Researcher: The binder covers a patch of Shy8-kinase made up of a loop rich in proline, a partly hydrophobic helical face and an acidic stretch.

The target sequence is: MLIVIGGLPGTGKTTLARLLAARIGAVHLRVDTIEQAIVRSGLARHPVGPAGYTVGYALAAEHLQQGLAVIAESVNPLAVTRDAWREAGTGAGVRVVEVEVVCSDPAEHRHRLATRSCDIPGLPQPDWQQVLDREYEPWGRERVVVDTAGRDPQKSLESLVHRLGEPGGAEPGPR

The starting minibinder, 66 residues long, is: MITEEEKKLEKEFFKQMRKLVKAYKRAGPEEQEEIKKQIRELIEKYKDEPDAGYSAFFYDLYFFGR

Modeller: Binder helix 3 lies across the target's P47 to P50 and L78 to E87, while helix 1 faces its D133, E135 and E137. Every structure and binding outcome here is predicted rather than measured.

Researcher: Each round builds on the best design so far. The first pairs F14L with Y54F. Binder F14 touches target L78, E135 and E137; Y54 touches target P47 and G49, hydrogen-bonding to the G49 backbone. Is predicted binding increased, decreased or unchanged?

Modeller: Decreased. The binder has no reliable placement. Leucine is smaller and phenylalanine lacks the bonding hydroxyl, but the pair doesn't show which change matters.

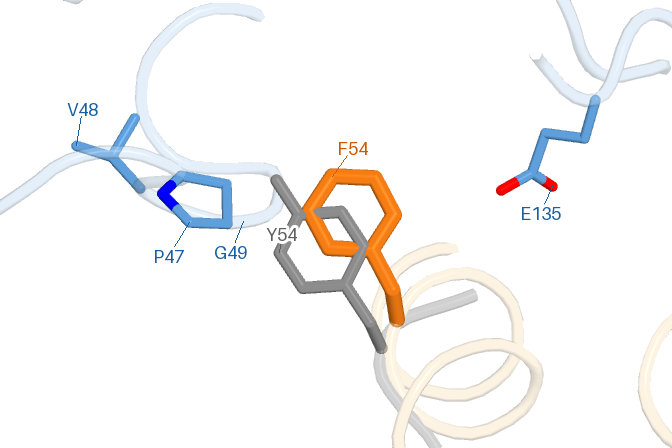
Y54F near target P47, V48, G49 and E135, with the old side chain gray, the new one orange and target residues blue. The close-ups each come from a single predicted structure, whose polar contacts are dashed; the description keeps to bonds found in a majority of the models.

Researcher: Binder Y59 rests against target V80 and hydrogen-bonds to E137. If we make Y59N, do we lose affinity?

Modeller: Yes, predicted affinity falls, and the binding position is uncertain. Asparagine is probably too short to serve both partners.

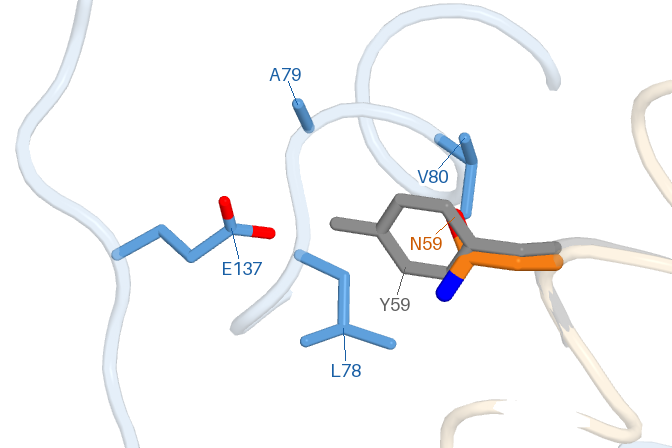
Y59N, laid onto the earlier design's pose, near target L78, V80 and E137.

Researcher: Binder L61, in helix 3, touches target P50. What's the predicted effect of L61S on binding?

Modeller: Positive, and strongly so; the swap carries forward. Serine still touches P50. Elsewhere, binder R18 gains a salt bridge to target E137, and binder Y62 loses contact with target D83. The smaller side chain may let the helices settle more favorably.

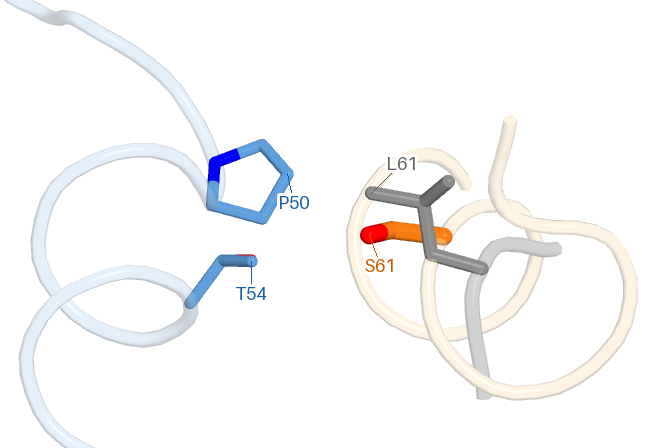
L61S beside target P50 and T54.

Researcher: Binder E10, in helix 1, lies against target E135, and both are negative. How would you classify the effect of E10Q?

Modeller: Predicted binding is about unchanged, so E10 stays. Glutamine keeps the contact and hydrogen-bonds to E135, and binder K25 is no longer near the like-charged target R141. Relieving these repulsions is apparently not enough.

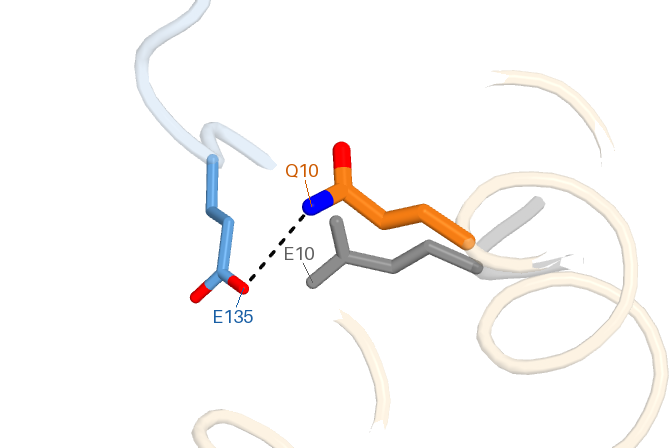
E10Q beside target E135.

Researcher: If we combine E10H with Y59W, replacing that glutamate beside target E135 and the tyrosine spanning target V80 and E137, do we lose affinity?

Modeller: Yes, predicted affinity falls steeply, with no dependable bound structure. Tryptophan is bulkier and lacks tyrosine's hydroxyl, which could spoil the fit, though histidine may contribute too.

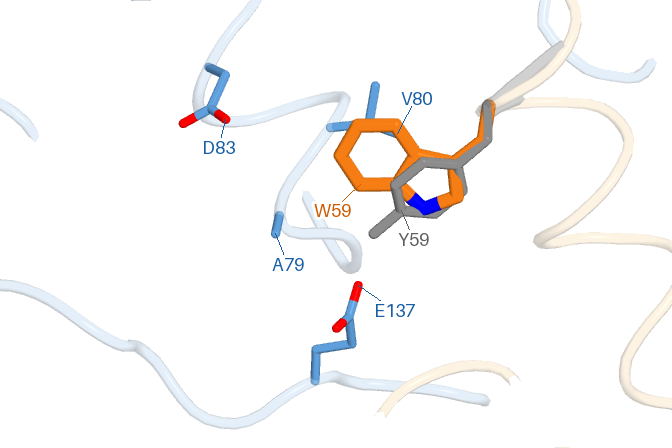
Y59W, laid onto the earlier design's pose, near target V80, D83 and E137.

Researcher: Binder I2, in a loop, touches target D133 and makes a backbone hydrogen bond to it. What does I2V do to predicted binding?

Modeller: Neutral, and I2 stays. Valine keeps the contact without the hydrogen bond, suggesting that this bond contributes little.

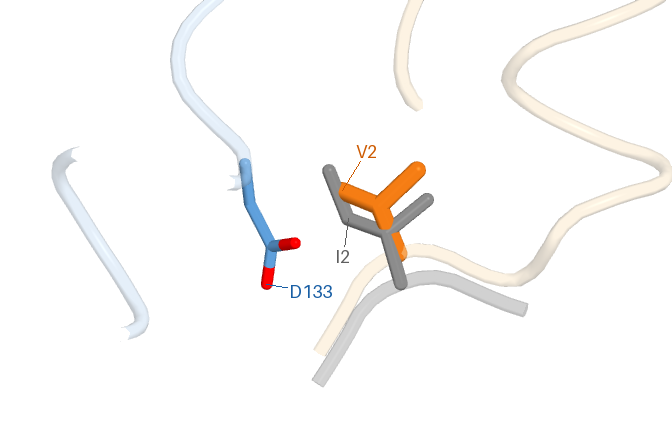
I2V beside target D133.

Researcher: Binder Y54 lies along target P47 and G49, bonded to the G49 backbone. With Y54M, is binding increased, decreased or unchanged?

Modeller: Essentially unchanged in the prediction, so Y54 remains. Methionine touches both residues but loses the bond. Nonpolar contact seems sufficient on this loop.

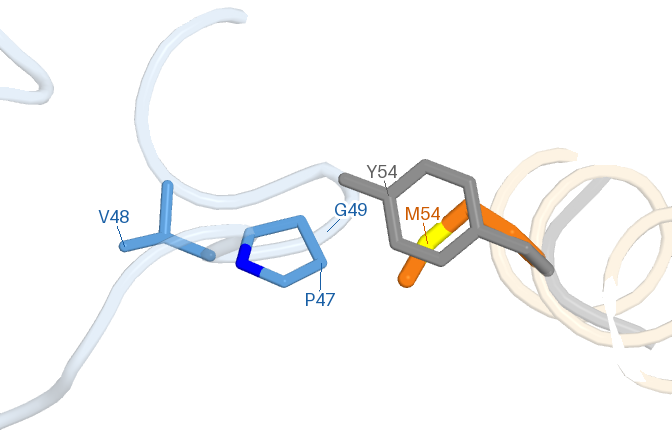
Y54M near target P47, V48 and G49.

Researcher: In helix 3, binder S55 touches target L78, and F57 touches target G49 and P50. If we make S55Y and F57W, do we lose affinity?

Modeller: No, we're predicted to gain it, and both swaps join L61S in the best design so far. Y55 reaches target L78 and E135, hydrogen-bonding to the E135 backbone, while W57 adds target V48. Binder R18 and Y62 gain contact with target E137 and D83 respectively, although binder I2, E10 and F14 shed some contact. The larger rings plausibly cover more surface, but neither swap can be credited alone.

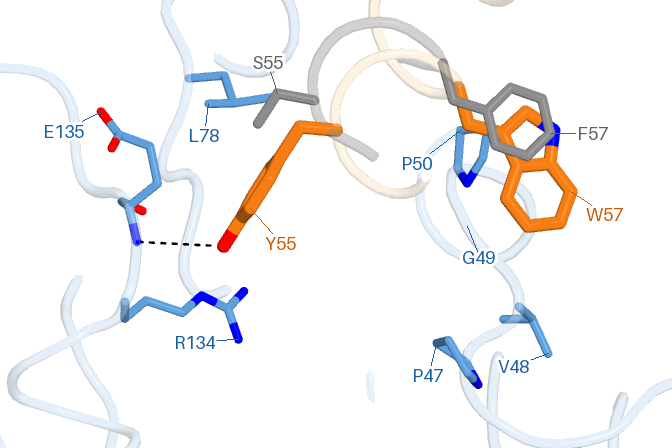
S55Y and F57W with target V48, G49, P50, L78 and E135.

Researcher: Binder Y59 now touches target L78 as well as V80, and still bonds to E137. What's the effect of Y59N in this setting?

Modeller: Sharply negative for predicted binding. No convincing complex forms, so the neighboring new rings apparently cannot make up for losing this tyrosine.

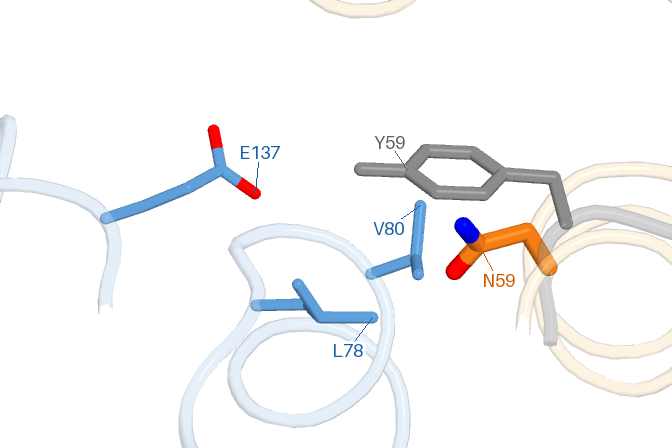
Y59N, laid onto the earlier design's pose, beside target L78, V80 and E137.

Researcher: Binder Y55 contacts target L78 and E135 and bonds to the latter's backbone. Classify the effect of Y55R on predicted binding.

Modeller: Decreased. Arginine loses those contacts and sits near target R134, where like charges probably repel. Binder F14 regains target E137, and Y54 its bond to target G49, without making up the loss.

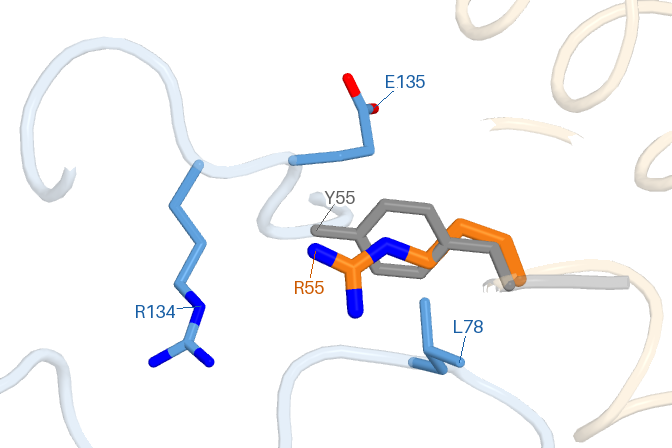
Y55R near target L78, R134 and E135.

Researcher: Binder F58 nestles among target G49, P50, Y53, L78 and T81. Does F58I cost us affinity?

Modeller: Yes, modelled affinity falls. Isoleucine reaches only P50 and L78, and binder Y55 loses its L78 contact and its bond to target E135. The broad ring probably fills this hollow better than a short, branched chain.

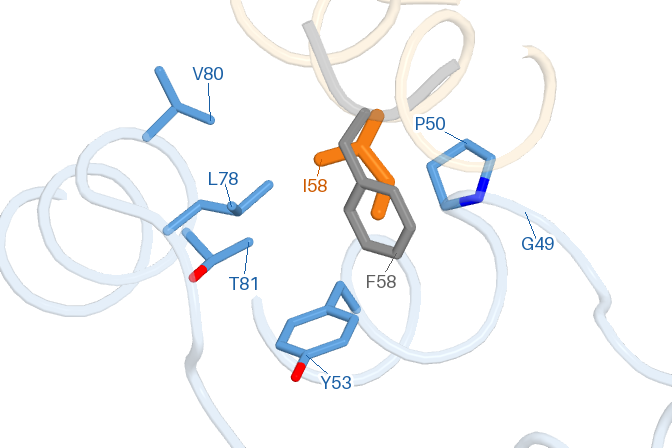
F58I among target G49, P50, Y53, L78 and T81.

Researcher: In the best design so far, Y54 touches target P47 and G49 without a hydrogen bond. Your word for the predicted effect of Y54V?

Modeller: Neutral, so we keep Y54. Valine touches only P47, and binder Y55 loses its bond to target E135. As with methionine, a ring appears dispensable here.

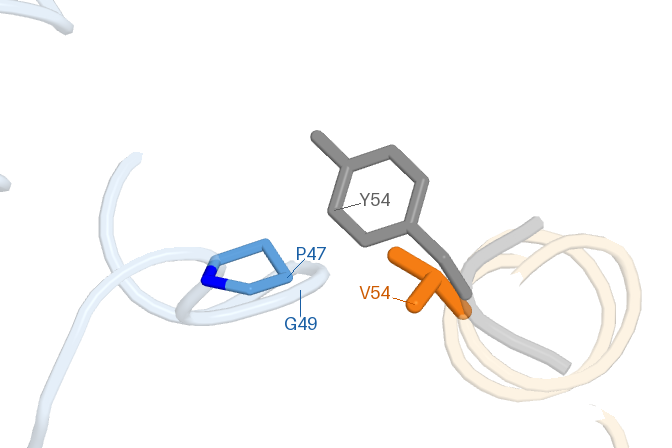
Y54V beside target P47 and G49.

Researcher: Y59R replaces the tyrosine that meets target L78, V80 and E137. Is predicted binding increased, decreased or unchanged?

Modeller: Greatly decreased, and the binder cannot be placed with confidence. Arginine could in principle pair with E137, but the site seems to need tyrosine's particular shape and hydroxyl.

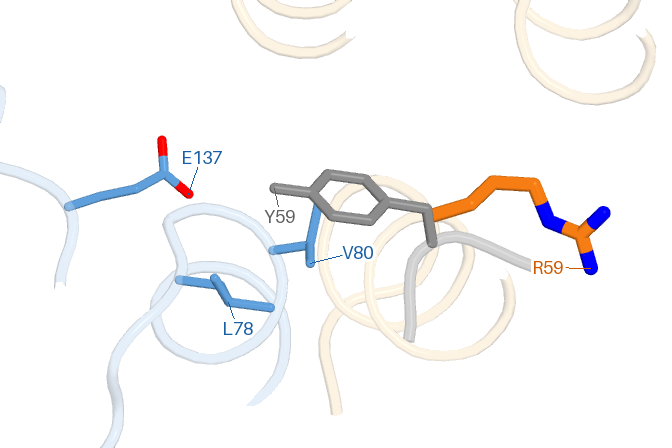
Y59R, laid onto the earlier design's pose, near target L78, V80 and E137.

Researcher: Binder F14, in helix 1, currently touches target L78 and E135. If we make F14L alone, do we lose affinity?

Modeller: No, predicted affinity is kept, though without a gain F14 stays. Leucine retains only E135, binder V21 picks up target V80, and Y55 loses its backbone bond to E135. Since positions 14 and 54 each tolerate swaps, the contacts leave the first round's loss unexplained, although that pair sits in a different background.

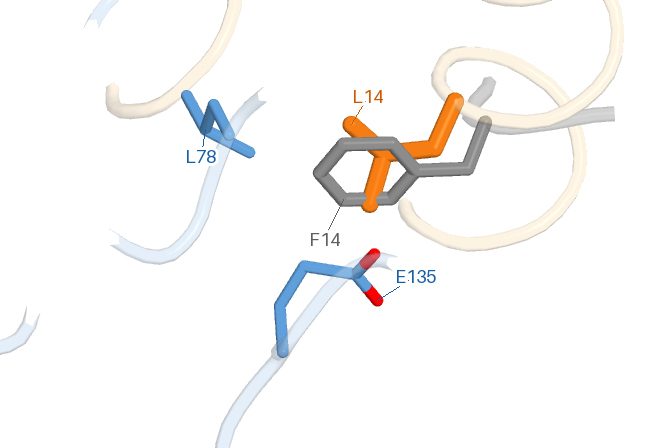
F14L beside target L78 and E135.

Researcher: And F14Y, at that same contact with target L78 and E135: what's the effect?

Modeller: Negative for predicted binding. Tyrosine touches the same residues, so the contacts don't explain it. Its hydroxyl may be awkward to accommodate.

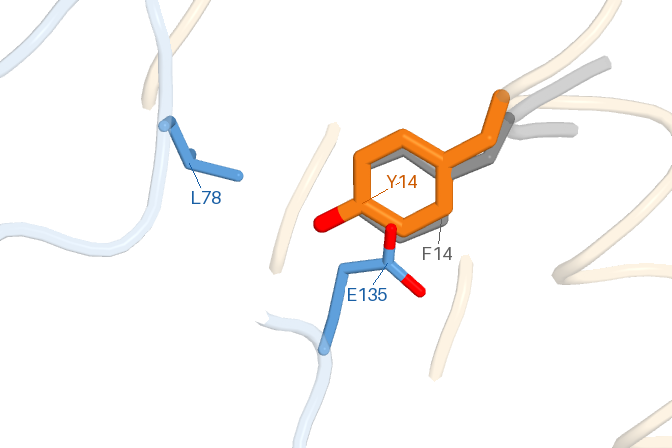
F14Y beside target L78 and E135.

Researcher: Binder K7, in helix 1, hydrogen-bonds to the backbone of target D133. How do you classify K7R?

Modeller: Computed binding is about unchanged, and K7 stays. Arginine forms a salt bridge with D133 instead, perhaps trading one exposed polar interaction for another of similar worth.

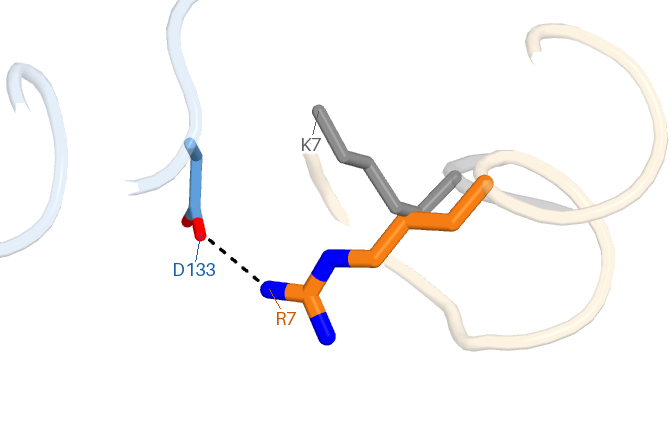
K7R beside target D133.

Researcher: Binder E10 still sits near the negative charge of target E135. If we make E10R, do we lose affinity?

Modeller: No, predicted affinity rises, and E10R carries forward. Arginine lies against E135, forms a salt bridge with it and hydrogen-bonds to the backbone of target D133. Binder I2 and F14 also regain target D133 and E137 respectively. Given glutamine's neutral result, the benefit probably comes from positive charge and reach, beyond just removing repulsion.

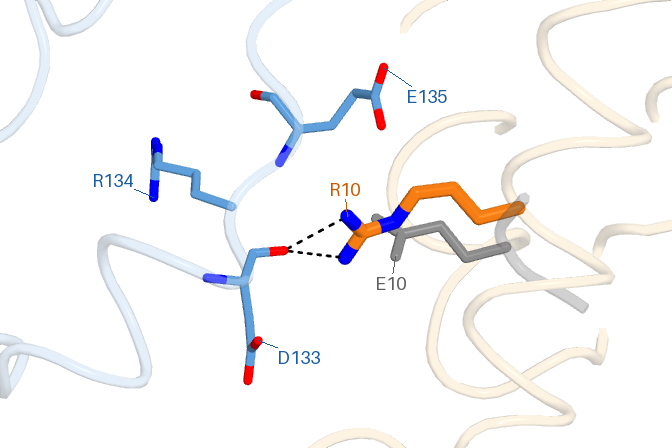
E10R near target D133, R134 and E135.

Researcher: Binder R18, in helix 1, forms salt bridges with target E135 and E137, while F63, in helix 3, only grazes target V80. What's the effect of R18E with F63M?

Modeller: Strongly negative for predicted binding, with no trustworthy bound arrangement. Putting a negative charge beside two glutamates is the likelier cause, but neither swap is tested alone.

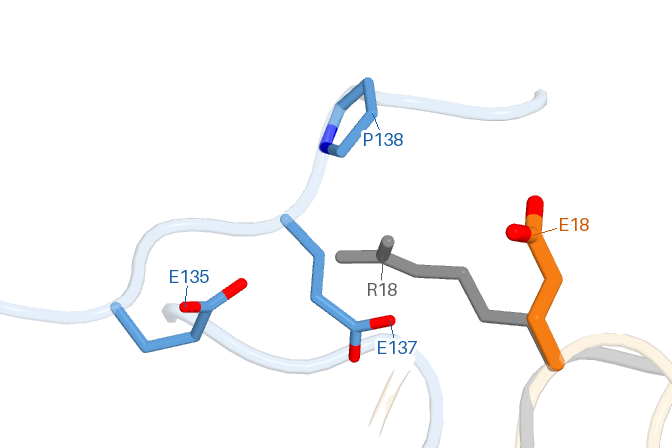
R18E, laid onto the earlier design's pose, near target E135, E137 and P138.

Researcher: Which design ranks best overall?

Modeller: The one carrying L61S, S55Y, F57W and E10R. It is predicted to bind far better than the start, with a confidently modelled interface.

Its sequence is: MITEEEKKLRKEFFKQMRKLVKAYKRAGPEEQEEIKKQIRELIEKYKDEPDAGYYAWFYDSYFFGR

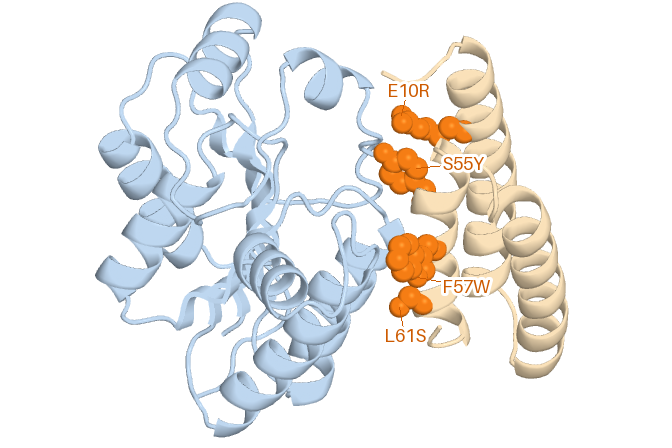
The whole final complex, with the target pale blue, the binder pale orange and side chains that differ from the start as orange spheres.

Researcher: What does this target want from a binder?

Modeller: The predictions favor an aromatic face on helix 3. Binder F58 fills the hollow between target P50 and L78, and Y59 links target V80 to E137. Y55 and W57 are favored as a pair, with a small serine at 61 beside target P50. Binder Y62 covers the target helix from V80 to E87, and K25 pairs with target D83, though neither is tested by a swap.

On helix 1, they favor positive side chains facing the target's D133, E135 and E137: arginine at 10, probably arginine at 18, and lysine or arginine at 7. There is some freedom at binder positions 2 and 54, and position 14 accepts phenylalanine or, in the improved background, leucine.

They argue against replacing Y59, shrinking F58 to isoleucine, keeping leucine at 61, putting tyrosine at 14, or facing the acidic stretch with glutamates. Positive charge also needs the right position: at 55 it lands beside the target's R134, and predicted binding weakens.